Researcher: The target is a bacterial restriction endonuclease subunit S, with this sequence: MKFKEYLLKDIATITMGQSPKSQFYNEDGKGIEFLQGVRTFGEDFPYFDTYTTKYNRLAHKNSILFSVRAPVGRVNWATKNIAIGRGVASISVKDMVYDRYVYYFFKKMGSFYDKKGECKIFCVNF

The starting nanobody, numbered sequentially, is: QVQLVESGGGLVQAGDSLRLSCAASGLTFSNSLPGWFRQAPGREREFVASIGGSLGPMYGTDSVKGRFAISRDNAKNTMYLQMNSLKPEDTAVYYCAALQWGPGGRLGPYWGQGTQVTVSS

Here is the predicted structure of the unmutated complex.
């Protein structure tokens, strides 16, 4: 069988987070759930204690949340639309057949990126 | 050169079991994410299962969970799919896959040639 290889940008839409101004943050559930970084990542699914009433960037439901700040490469599954800050990127796999397979791949490989200090996703594929 | 070779397919009756094998060369399953996909005629390829070492096994749909079991033997660089309580709707070509970073930051997956599983009623 022929081997097919893709740049990540060819198979996914990648959105870099951008933090809203801190005056829009709250802990009262106002607006939309907000992730600045990995602090509230779980095993596969984040929990939320911070919200924002305005946002610049959004991770869509069923995208991959990817940490771009230390530790680089931690991943979680977006369970809803989530505002994302500068410590998080969203990887939305274009073909749903592969979205969970790609998620599991990054989950397995995440510590490799942090230990090497490499930004392969952002240096090669962005 | 990467090669993935499936074996163990065949024609069976509903309720039977089959065990598929995938032997790899040119990569190791410990350094990739191995997986099984399947494709029935006229249908889109679908994810069946993968196994990620410390992550353990992961399954694509509830219809296979509890009936299929993925495993691997790193010493033999071989992945397995145990398929129990087979149903006619499991009829498909089953593909071994491995997802790994390639040269230039490109991403597989690498695919085997597939093995036919046919379940008659």

Modeller: All structures and binding effects here are computed, not measured.

Researcher: Is predicted binding better after S32K and A98Y, or not?

Modeller: It's far worse. The parent's Ser32 hydrogen-bonds through backbone to target Lys108, and Ala98 grazes target Tyr101. No reliable pose emerges, possibly from charge repulsion or crowding.

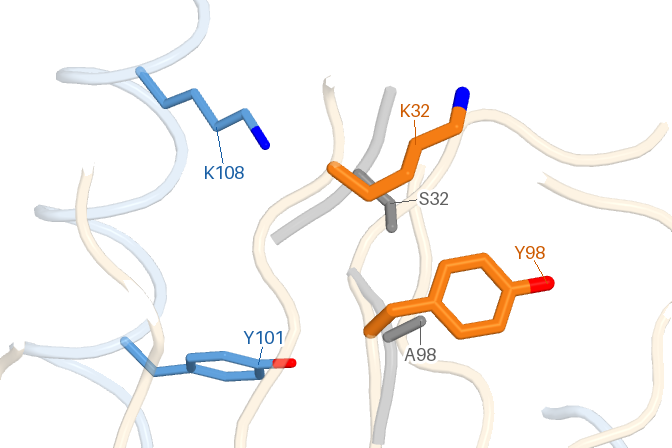
S32K and A98Y (old side chains gray, new orange) overlaid on the parent pose, with target Tyr101 and Lys108 (blue). The close-ups each come from a single predicted structure, whose polar contacts are dashed; some don't hold up in repeat predictions, and the text doesn't count them.

Researcher: Do G35S and S50T make a better binder in the predictions?

Modeller: No, a much worse one, with no dependable pose. Binder Gly35 brushes target Tyr101 and Ser50 rests against it, so even small additions may crowd that ring.

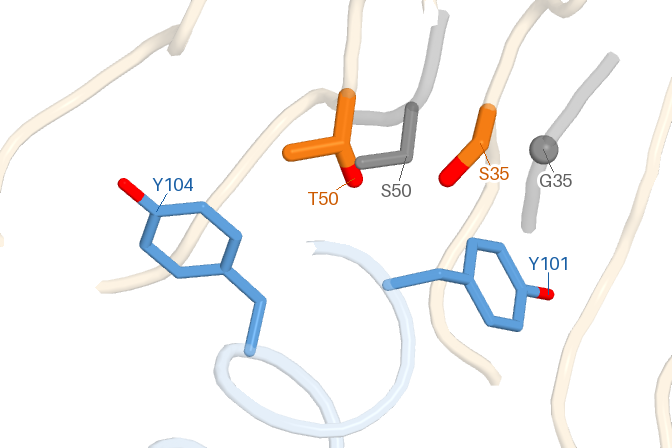
G35S and S50T with target Tyr101 and Tyr104.

Researcher: Is the target expected to be bound less tightly after W101S and P109Y, in CDR3?

Modeller: Yes, less tightly. Binder Trp101 covers target Phe105, Phe106 and Ile121, whereas serine only skims that area. Tyr109 improves on proline's faint contacts, meeting target Tyr6, Val97 and Tyr101 and bonding backbone to backbone with Lys4. The lost hydrophobic cover may outweigh that.

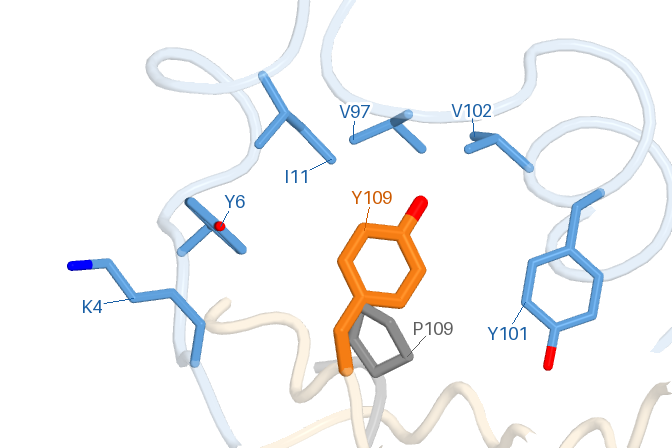
P109Y with target Lys4, Tyr6, Val97 and Tyr101.

Researcher: Characterise the modelled effect of G52F and M58L, in CDR2.

Modeller: Strongly unfavourable, and the pose becomes uncertain. Binder Gly52 lies by target Lys108, perhaps without room for a ring, while branched leucine may not reproduce Met58's fit against target Tyr104.

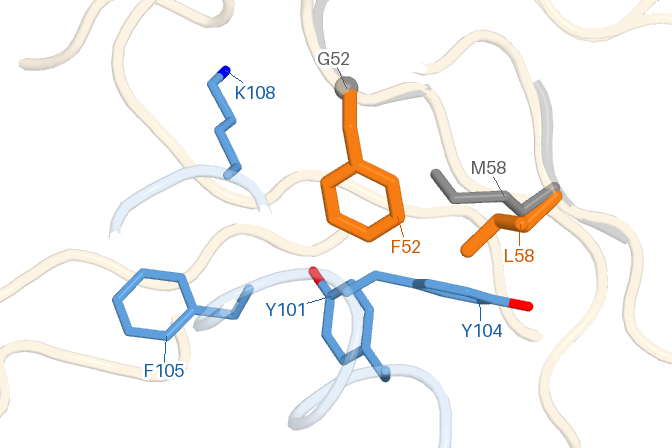
G52F and M58L overlaid on the parent pose, with target Tyr104 and Lys108.

Researcher: Does the design with S50Y and W101L lose or gain predicted affinity?

Modeller: It loses heavily and has no reliable pose. Leucine keeps binder position 101 hydrophobic, so I suspect the tyrosine, replacing a small serine against target Tyr101, but the effects can't be separated.

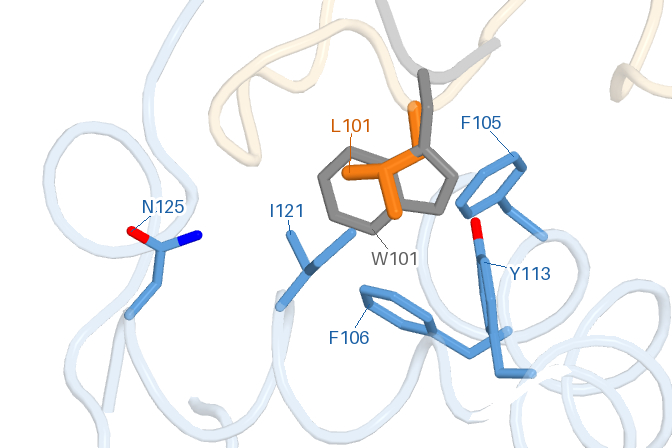
W101L with target Phe105, Phe106 and Ile121.

Researcher: Is modelled binding better after F29T and W101R?

Modeller: No, far worse, with no settled placement. Binder Phe29 bonds through backbone to target Lys108, and its ring may support CDR1. Arginine also brings charge to the hydrophobic patch Trp101 covers.

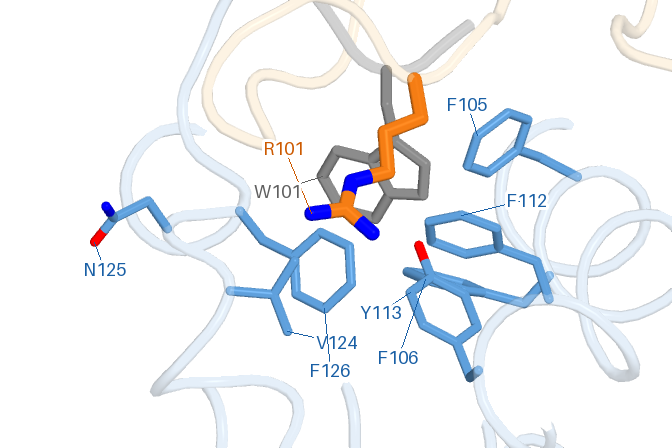
W101R with target Phe105, Phe106 and Tyr113.

Researcher: Do L33Y and L99M make a better predicted binder?

Modeller: No, a worse one. Both positions keep their backbone bonds to target Tyr101 and their packing, with Tyr33 adding target Lys108 and Met99 adding Val102. But binder Phe29 loses its bond to Lys108, and Phe47 and Leu55 lose packing on target Tyr104 and Lys107, respectively. The larger side chains may displace their neighbours.

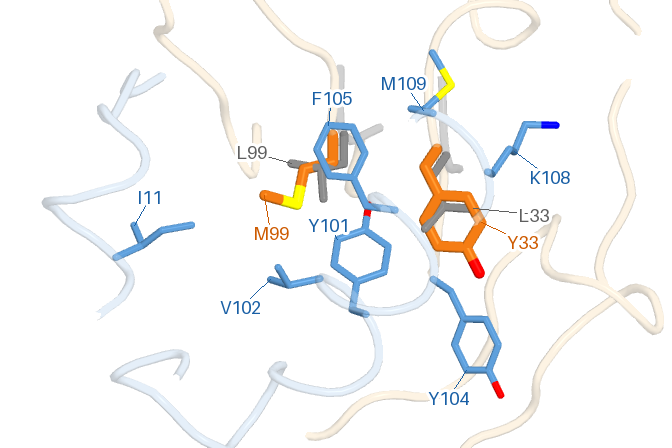
L33Y and L99M with target Tyr101, Val102, Phe105 and Lys108.

Researcher: Should we expect looser binding after G52W and A98V?

Modeller: Yes, much looser, with no trustworthy pose. The parent's Gly52 and Ala98 only graze target Lys108 and Tyr101, respectively. Enlarging either has again accompanied a loss, suggesting little spare room.

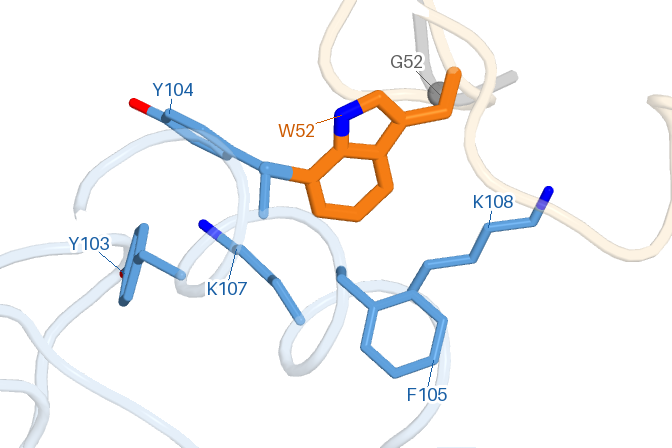
G52W with target Tyr104, Lys107 and Lys108.

Researcher: Characterise the predicted effect of L33A and Y110F.

Modeller: Binding suffers greatly, and no clear pose survives. Alanine likely gives up Leu33's packing against target Tyr101, Tyr104 and Phe105. Phenylalanine lacks the hydroxyl of Tyr110, which hydrogen-bonds to target Glu5.

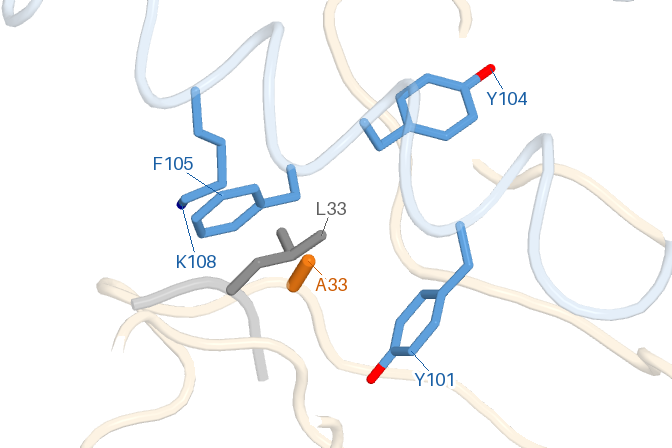
L33A with target Tyr101, Tyr104 and Phe105.

Researcher: Do R106L and G108A lose or gain computed affinity?

Modeller: They lose a great deal, leaving the pose unresolved. Binder Arg106 lies along target Glu5, Tyr6 and Leu7, and Gly108 brushes Lys4 and Glu5. Removing a positive charge near that glutamate may be costly.

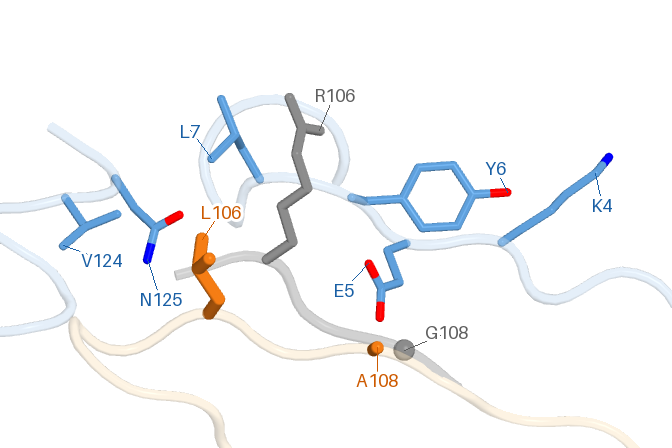
R106L and G108A overlaid on the parent pose, with target Lys4, Glu5, Tyr6 and Leu7.

Researcher: Is predicted binding better after N31T and L107K?

Modeller: It's far worse, without a credible pose. Binder Asn31 has no consistent target contact, but Leu107 pairs backbones with target Tyr6 and sits against Phe105. Lysine plausibly suits that hydrophobic spot poorly.

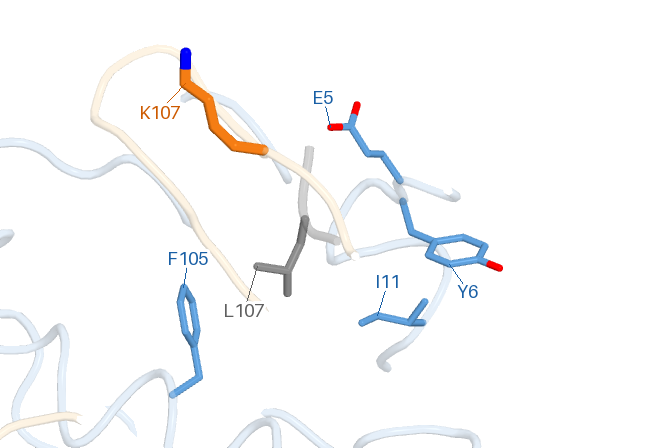
L107K overlaid on the parent pose, with target Tyr6, Ile11 and Phe105.

Researcher: Do W101M and G108V make a better binder in the models?

Modeller: Yes, and this becomes the parent sequence. Binder Met101 keeps target Phe105 but trades Phe106 and Ile121 for Met109 and Tyr113. Val108 packs against target Phe3 and Glu5, where glycine offered little. Elsewhere, binder Leu55 gains packing and a backbone bond with target Tyr104, while Tyr59 loses its bond to target Arg100. A flexible hydrophobic chain and a filled gap could both help.

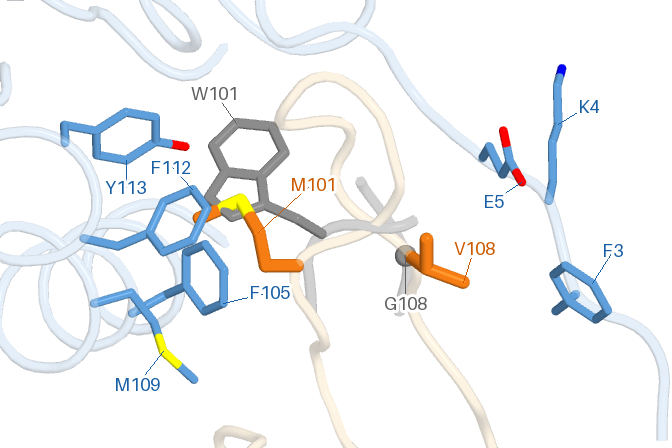
W101M and G108V with target Phe3, Glu5, Phe105, Met109 and Tyr113.

Researcher: Is the target predicted to be held less tightly after S30G and S50K?

Modeller: Yes, far less, with no convincing pose. Binder Ser30 bonds through backbone to target Lys108, and glycine may loosen that loop. Lysine puts length and charge where Ser50 meets target Tyr101.

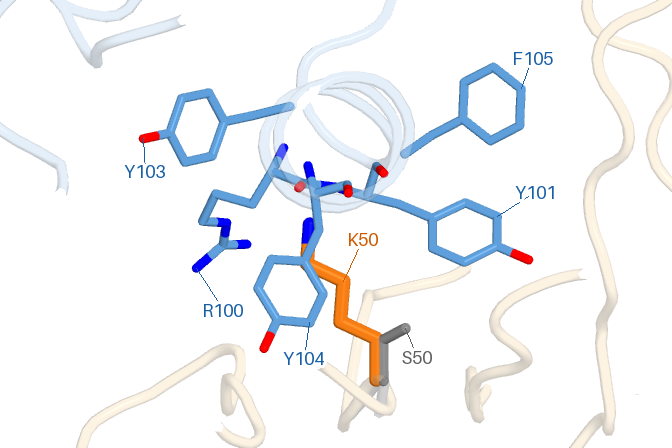
S50K overlaid on the parent pose, with target Arg100, Tyr101 and Tyr104.

Researcher: Characterise the computed effect of Q100R and P103S, in CDR3.

Modeller: Favourable: binding improves, and both carry forward into the parent sequence. Binder Arg100 grazes target Phe105, as glutamine did, and now Phe3. Ser103, like proline, only brushes target Glu5, and binder Arg106 loses a salt bridge to that glutamate. These contacts don't explain the gain.

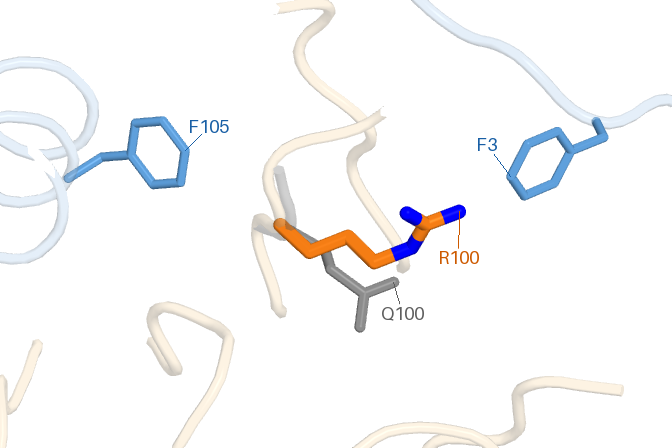
Q100R with target Phe3 and Phe105.

Researcher: Do L33M and S50Y lose or gain predicted affinity?

Modeller: They lose heavily, and the pose is indeterminate. Binder Leu33 and Ser50 both lean on target Tyr101. Methionine is a mild change, so crowding by tyrosine seems likelier, though neither is isolated.

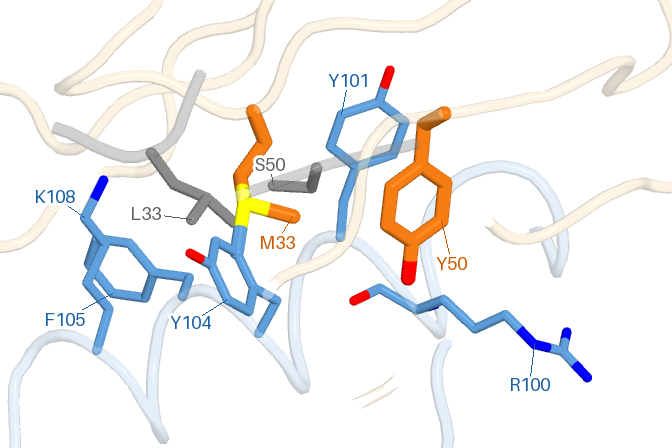
L33M and S50Y with target Tyr101, Tyr104 and Phe105.

Researcher: Which design is best overall?

Modeller: The one carrying Q100R, W101M, P103S and G108V, predicted to bind far better than the start, with a confidently modelled interface: QVQLVESGGGLVQAGDSLRLSCAASGLTFSNSLPGWFRQAPGREREFVASIGGSLGPMYGTDSVKGRFAISRDNAKNTMYLQMNSLKPEDTAVYYCAALRMGSGGRLVPYWGQGTQVTVSS

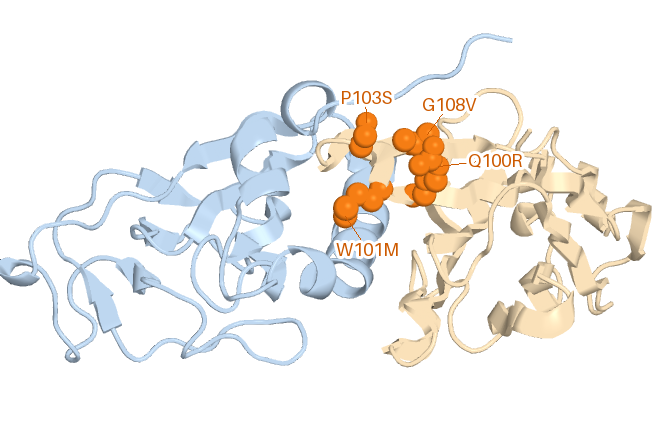
The final complex, with the target pale blue, the binder pale orange and substituted side chains as orange spheres.

Researcher: What does this target want from a binder?

Modeller: The predictions favour hydrophobic cover for its helical Tyr101, Tyr104 and Phe105, supplied by binder Leu33, Phe37, Phe47, Leu55, Met58, Leu99 and Leu107, with flexible Met101 reaching target Met109 and Tyr113. CDR1 backbone bonds hold target Lys108. Along the target's Phe3 to Leu7 stretch, they favour long, positive Arg106, Leu107's backbone pairing, compact Val108 and aromatic Tyr110.

They disfavour enlarging binder Ser50, Gly52 or Ala98, shrinking Leu33, or putting charge at binder positions 101 and 107. Every substitution comes paired with another, so these single-position lessons remain inferences.